# Nanobody candidates against a DUF4936 domain-containing protein

The target is a DUF4936 domain-containing protein from unclassified Betaproteobacteria.

Target sequence: MNYYVYYKLDPQAVLVARSRINELFEKIQQQFGVQGRWMRRRDDPTTYMEVYEGVKDETAFEAVMATEGPAVAPNRRLERFVSA

Starting nanobody, numbered sequentially from its first residue: QVQLVESGGGLVQAGGSLRLSCAASGFTLGILAMAWYRQAPGKEREWVAAIEWRDGDTRYADSVKGRFTISRDNAKNTVYLQMNSLKPEDTAVYYCNVLADKGPYSYKRYWGQGTQVTVSA

The two are predicted to dock like this:
Amino acid sequence: MNYYVYYKLDPQAVLVARSRINELFEKIQQQFGVQGRWMRRRDDPTTYMEVYEGVKDETAFEAVMATEGPAVAPNRRLERFVSA
Amino acid sequence: QVQLVESGGGLVQAGGSLRLSCAASGFTLGILAMAWYRQAPGKEREWVAAIEWRDGDTRYADSVKGRFTISRDNAKNTVYLQMNSLKPEDTAVYYCNVLADKGPYSYKRYWGQGTQVTVSA
């Protein structure tokens, strides 16, 4: 399963997310073997996205994301994608 | 009880300098970041600078980059804004803002009363 998690951050909240995102990516890498990527929408610089591709244990990943993700940013949207 | 105490505003000539301070108290779960915002007459409030509280990372609006420096004293829960090379366009009420940890899933913002900065030509 491929996961795409996005939210909006103002400039002050971006600094908090920057200081926390690598900690979240380390936890995800250790438990699921997946390297996260953190991206900013080119045409709306207030929108940020976390990308996690190739997740095998969906139930465990979604539980960890619900618990640990909010430390990076509140009001998170999670989308699930498979290869077309 | 949350308190934000701002100081250091005033009247200064263009090219001059001012230093703003904001002391924060009463944050039980802790401060995540502090920032300065400003509002000129007839304009919307705009973000000026921010500092992340744990690691000290900073960010500046393009209009102040290279002229303003944000810094912190964690022991005193105080943020500073050093404003150099001031321009008349910097004239505004400057507001301190705290982004506070409210719990595992939420942030809360707290605003100071504002301090007036007036830059004469």

The binding outcomes below come from scoring the interfaces of predicted structures, so shapes and verdicts alike are computed, not measured.

## 1. Y105R

The Y105R replacement seems, in prediction, to do nothing. Y105 sits in the binder's CDR3 and rests against the target's P70. R105 rests against the same proline. The likely reason is that a long side chain can cover P70 whether or not it is aromatic. The parent sequence keeps Y105.

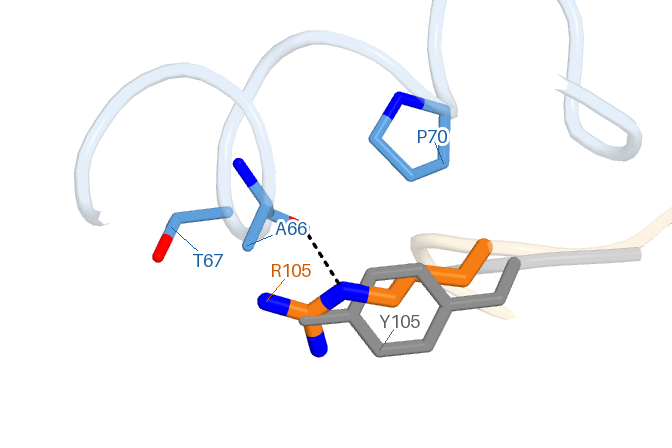
Y105R in close-up, with the old side chain gray, the new one orange and the target's A66, T67 and P70 blue. The close-ups each come from a single predicted structure, whose polar contacts are dashed; a bond that most other predictions lack is treated as absent in the text.

## 2. R54P, Y105P, Y107D

The effect of R54P, Y105P and Y107D together on predicted binding, judged against the parent sequence, is a large reduction. In the parent, the side chain of R54 (CDR2) hydrogen-bonds to the backbone of the target's S19 and forms a salt bridge with the target's E23, though it also lies near the like-charged R20. In CDR3, Y105 meets the target's P70 and Y107 its P74. The model finds no reliable placement for the triple variant. Trading a large aromatic for a small charged residue beside P74 may contribute, but the three replacements cannot be separated. None is kept.

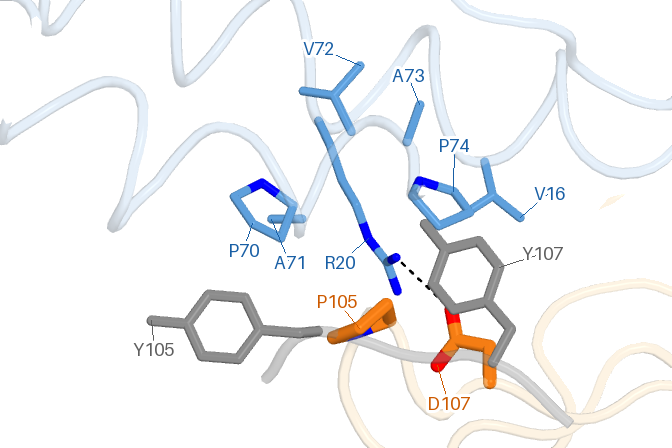
Y107D and Y105P in close-up, with the target's V16, R20, P70, A71, V72, A73 and P74.

## 3. Y105K

Entry for Y105K. Predicted outcome: no change in affinity. K105 lies against the target's P70, as Y105 does. Elsewhere in CDR3, the backbone of N97 gains a hydrogen bond to the target's Q12, with no visible benefit to the prediction. Lysine, like arginine, probably covers the proline with the nonpolar part of its long chain. Y105 stays in the parent sequence.

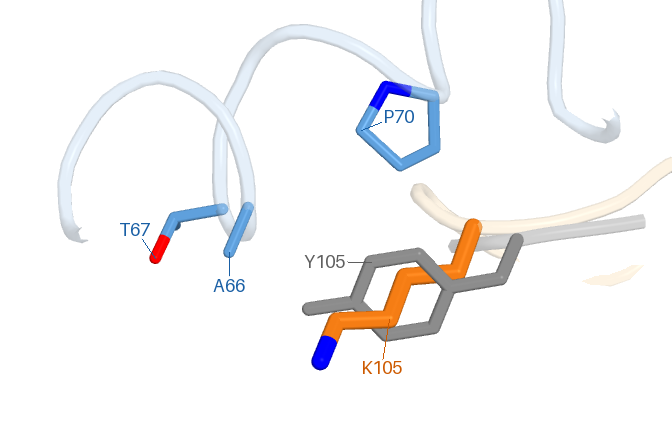
Y105K in close-up, with the target's A66, T67 and P70.

## 4. L99I

Variant L99I, predicted target affinity versus the parent sequence: higher. L99, in CDR3, sits against the target's Q12 and A13. I99 keeps both contacts and adds V16. Around it, L32 of CDR1 now meets the target's V16 and R20, and the N97 backbone bonds to Q12, while A33 loses its packing against Q12. The added nonpolar contact between I99 and V16 probably helps. I99 is carried forward into a new parent sequence.

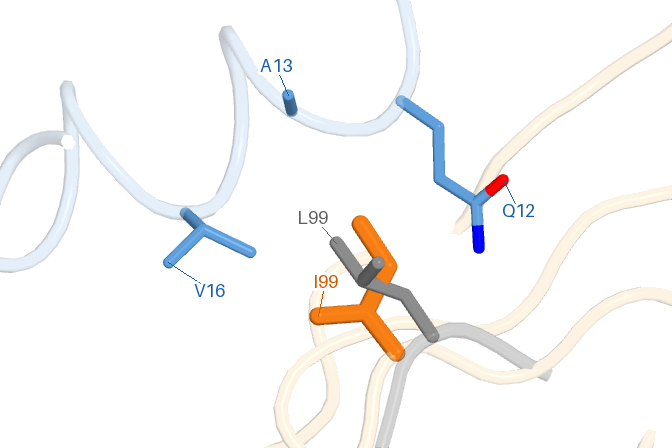
L99I in close-up, with the target's Q12, A13 and V16.

## 5. S106N

The S106N replacement seems, in prediction, to do nothing. S106 lies in CDR3 and has no steady contact with the target, and N106 finds none either. One polar, uncharged side chain takes the place of another, which is probably a mild change here. The parent sequence keeps S106.

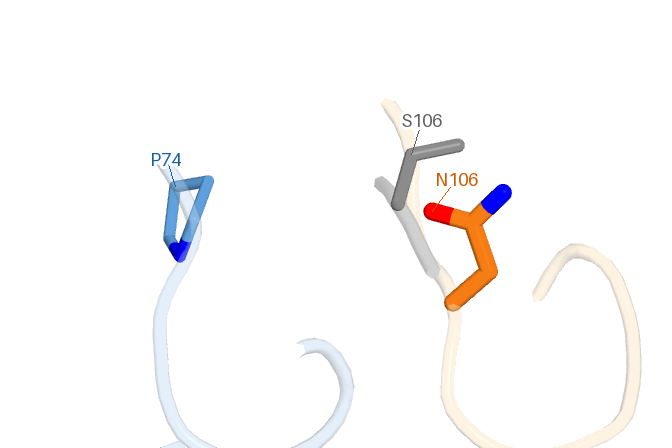
S106N in close-up, with the target's P74.

## 6. V98D

The effect of V98D on predicted binding, judged against the parent sequence, is a large reduction. V98, in CDR3, makes only slight contact with the target's Q12. With D98, the model no longer places the binder dependably. So small a contact does not explain so large a drop. A charge in place of a nonpolar side chain may instead disturb the loop itself. V98 stays.

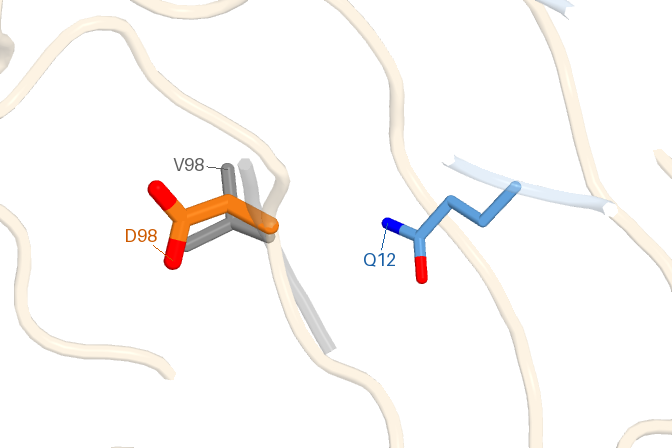
V98D in close-up, laid onto the earlier design's pose, with the target's Q12.

## 7. I51A, Y105F, R109T

Entry for I51A, Y105F and R109T, made together. Predicted outcome: a large loss of affinity. In the parent, I51 of CDR2 lightly meets the target's L15, and Y105 lies against its T67 and P70. R109, in CDR3, forms a salt bridge with the target's D10 and a hydrogen bond to its Q12. The variant has no dependable pose. Threonine carries no charge to pair with D10, which may account for part of the loss, but no single replacement is isolated. All three are dropped.

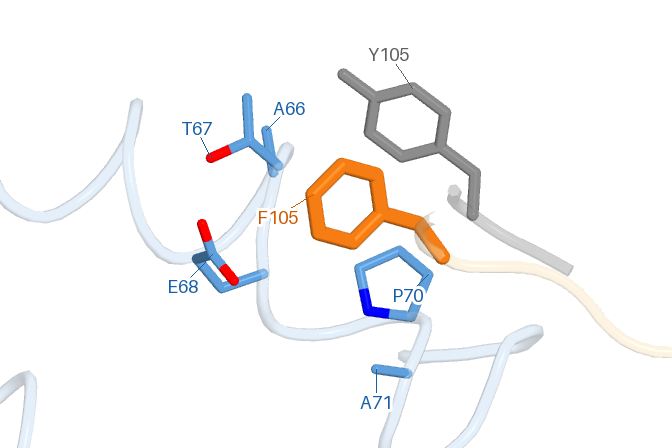
Y105F in close-up, with the target's A66, T67, E68, P70 and A71.

## 8. S106G

Variant S106G, predicted target affinity versus the parent sequence: higher. S106 has no steady contact with the target, whereas G106 lightly meets its P70 and A71. Framework residue Y37 also gains a hydrogen bond to the target's D10, while Y105 gives up its contact with T67. Having no side chain, glycine may let this part of CDR3 settle closer to the target. G106 joins I99 in the parent sequence.

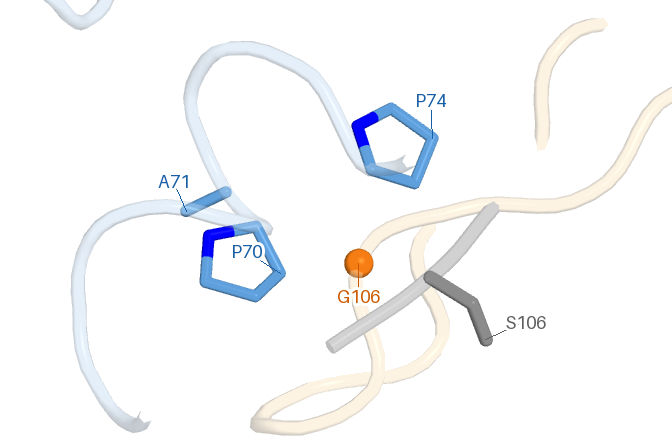
S106G in close-up, with the target's P70, A71 and P74.

## 9. I99P

The I99P replacement seems, in prediction, to hurt badly. I99 rests on the target's Q12, A13 and V16, a central CDR3 contact. With P99, the model offers no trustworthy placement. Proline is rigid, and probably disturbs the loop that holds this contact in place. I99 remains in the parent sequence.

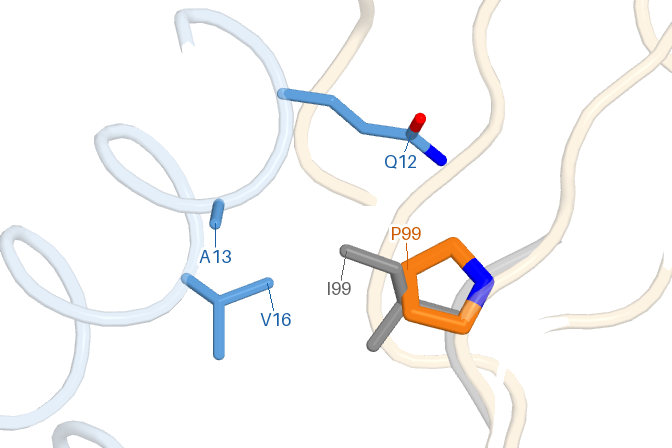
I99P in close-up, laid onto the earlier design's pose, with the target's Q12, A13 and V16.

## 10. P104K

The effect of P104K on predicted binding, judged against the parent sequence, is neutral. P104, in CDR3, has slight contact with the target's T67 and P70, and K104 has the same. The added positive charge finds no partner on the target, which probably leaves little to gain. P104 stays.

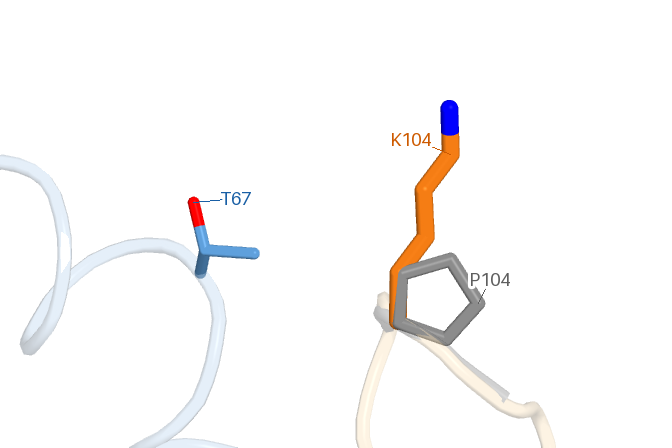
P104K in close-up, with the target's T67.

## 11. Y105R

Entry for Y105R, now made in a parent sequence that carries I99 and G106. Predicted outcome: no change in affinity. Y105 only grazes the target's P70 in this background, and R105 does the same. With so light a contact, the choice of side chain probably matters little. The parent sequence keeps Y105.

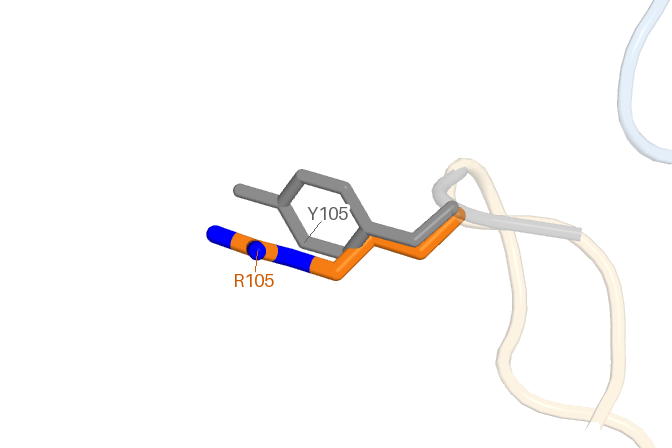
Y105R in close-up, with no target residue close enough to be drawn.

## 12. K108D

Variant K108D, predicted target affinity versus the parent sequence: similar. K108 lies in CDR3 without steady contact with the target, and so does D108. Nearby, N97 gains packing against the target's Q12, with no visible effect on the verdict. Reversing the charge probably costs little because the side chain meets nothing on the target. K108 stays.

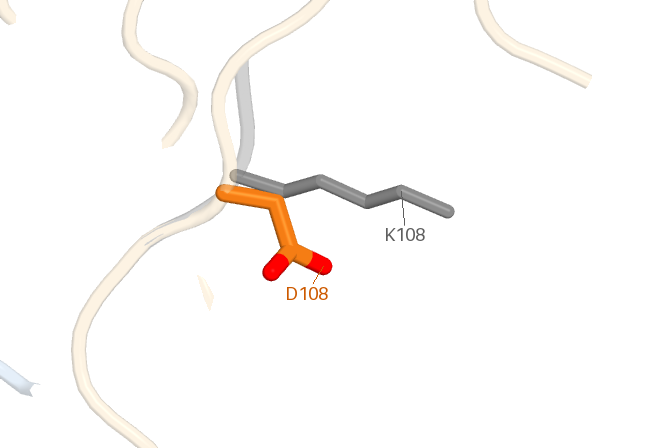
K108D in close-up, with no target residue close enough to be drawn.

## 13. L32G, R54L, Y105R

The combined L32G, R54L and Y105R change seems, in prediction, to help. In CDR1, L32 rests on the target's V16 and R20, while G32 only skims them. In CDR2, R54 loses its hydrogen bond to the backbone of S19 and its salt bridge with E23, and L54 finds no steady contact. R105 grazes P70 as Y105 did. These contacts do not explain the gain. Y105R alone is neutral in this same background, so the benefit probably involves L32G, R54L or both. All three replacements enter the parent sequence.

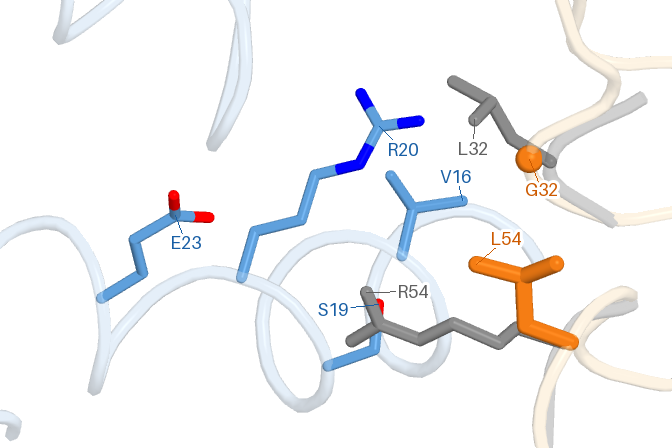
L32G and R54L in close-up, with the target's V16, S19, R20 and E23.

## 14. A50G, R59Q, R105G

The effect of A50G, R59Q and R105G together on predicted binding, judged against the parent sequence, is a large reduction. In CDR2, A50 sits against the target's Q12, but G50 only skims L15. R59 covers the target's P11 and L15, whereas Q59 keeps only L15. G105 grazes P70, as R105 does. Smaller side chains in CDR2 probably cover less of the target, though the replacements are not tested apart. The parent sequence is unchanged.

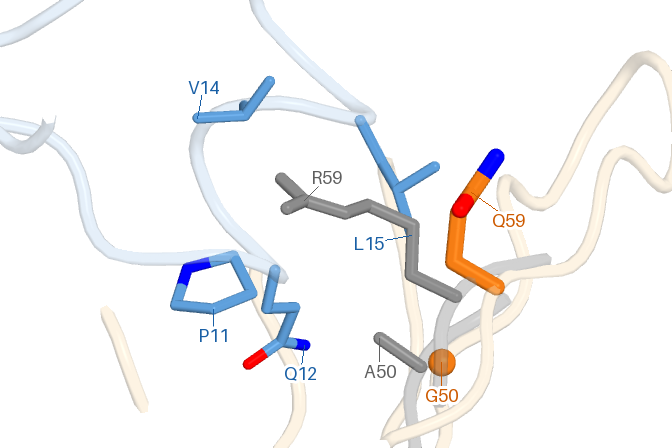
R59Q and A50G in close-up, with the target's P11, Q12, V14 and L15.

## 15. D101E

Entry for D101E. Predicted outcome: a plain loss of affinity. D101, in CDR3, forms a salt bridge with the target's R20. E101 keeps that salt bridge and even adds packing against R20, so the contacts do not explain the loss. Glutamate has the same charge on a longer side chain, and the extra length may fit less well. D101 stays.

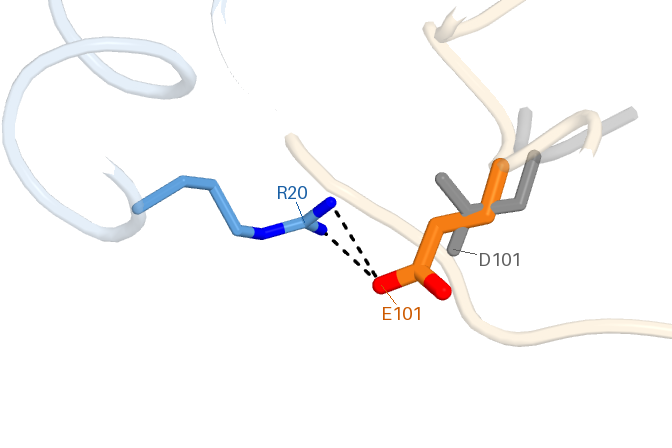
D101E in close-up, with the target's R20.

## 16. N97L

Variant N97L, predicted target affinity versus the parent sequence: much lower. N97, in CDR3, holds the target's Q12 with two hydrogen bonds, one from its backbone and one from its side chain. With L97, the model reaches no reliable pose. Leucine's side chain cannot hydrogen-bond, which probably leaves the polar Q12 poorly satisfied. N97 stays.

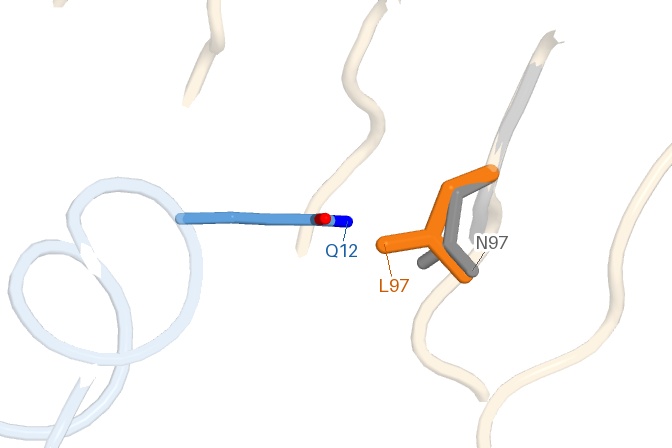
N97L in close-up, laid onto the earlier design's pose, with the target's Q12.

## 17. G32Y, D55E, G106M

The combined G32Y, D55E and G106M change seems, in prediction, to hurt badly. Y32 gains packing on the target's V16 and R20 and a hydrogen bond to R20. Against that, E55 in CDR2 loses a light contact with S19, M106 loses the light contacts with P70 and A71, and D101 loses its salt bridge with R20. The bulkier side chains may disturb the fit, but the replacements cannot be told apart. None is kept.

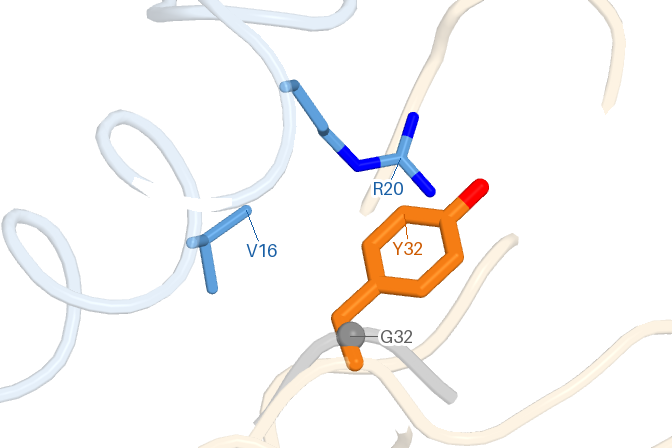
G32Y in close-up, with the target's V16 and R20.

## 18. D55L, I99Q, R109N

The effect of D55L, I99Q and R109N together on predicted binding, judged against the parent sequence, is a large reduction. D55 lightly meets the target's S19, I99 rests on Q12, A13 and V16, and R109 pairs with D10 and hydrogen-bonds to Q12. The variant gets no dependable placement. Asparagine cannot replace the charge that pairs with D10, a probable part of the loss, though the shares remain unknown. The parent sequence stands.

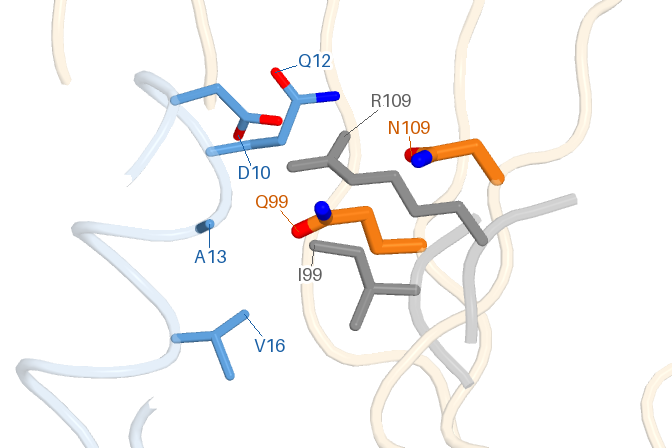
I99Q and R109N in close-up, with the target's D10, Q12, A13 and V16.

## Final design

The best design overall is candidate 13, which carries L32G, R54L, L99I, Y105R and S106G. Its predicted binding is far better than that of the starting nanobody, and its modelled interface is held with moderate confidence.

Final sequence: QVQLVESGGGLVQAGGSLRLSCAASGFTLGIGAMAWYRQAPGKEREWVAAIEWLDGDTRYADSVKGRFTISRDNAKNTVYLQMNSLKPEDTAVYYCNVIADKGPRGYKRYWGQGTQVTVSA

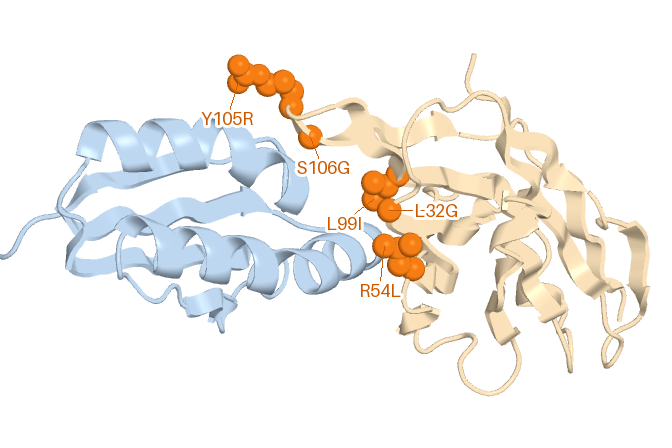
The whole final complex, with the target pale blue, the binder pale orange and the side chains that differ from the start shown as orange spheres.

## What this target wants from a binder

The predictions favor a CDR3 centered on the target's Q12. Position 97 favors asparagine, which hydrogen-bonds to Q12, over leucine. Position 99 favors isoleucine, a nonpolar side chain against Q12, A13 and V16. Leucine is weaker there and proline much worse, while glutamine appears only in a failing combination. Position 98 favors valine over a charged aspartate.

Charge matters at two edges. Aspartate at 101 faces the target's R20 and is preferred to the longer glutamate. Arginine at 109 faces D10, and both combinations that remove its charge fare far worse, though neither isolates it.

Near P70, position 106 favors glycine over serine, with asparagine no better than serine. Position 105 accepts tyrosine, arginine or lysine, and positions 104 and 108 each tolerate the one replacement tried.

In CDR2, A50 and R59 cover Q12, P11 and L15, and shrinking both, alongside R105G, goes with a large loss. G32 and L54 arrive together in a gain whose source stays unresolved. The predictions advise against proline or a polar side chain at 99, a charge at 98, and giving up the 97 hydrogen bonds for a greasy side chain.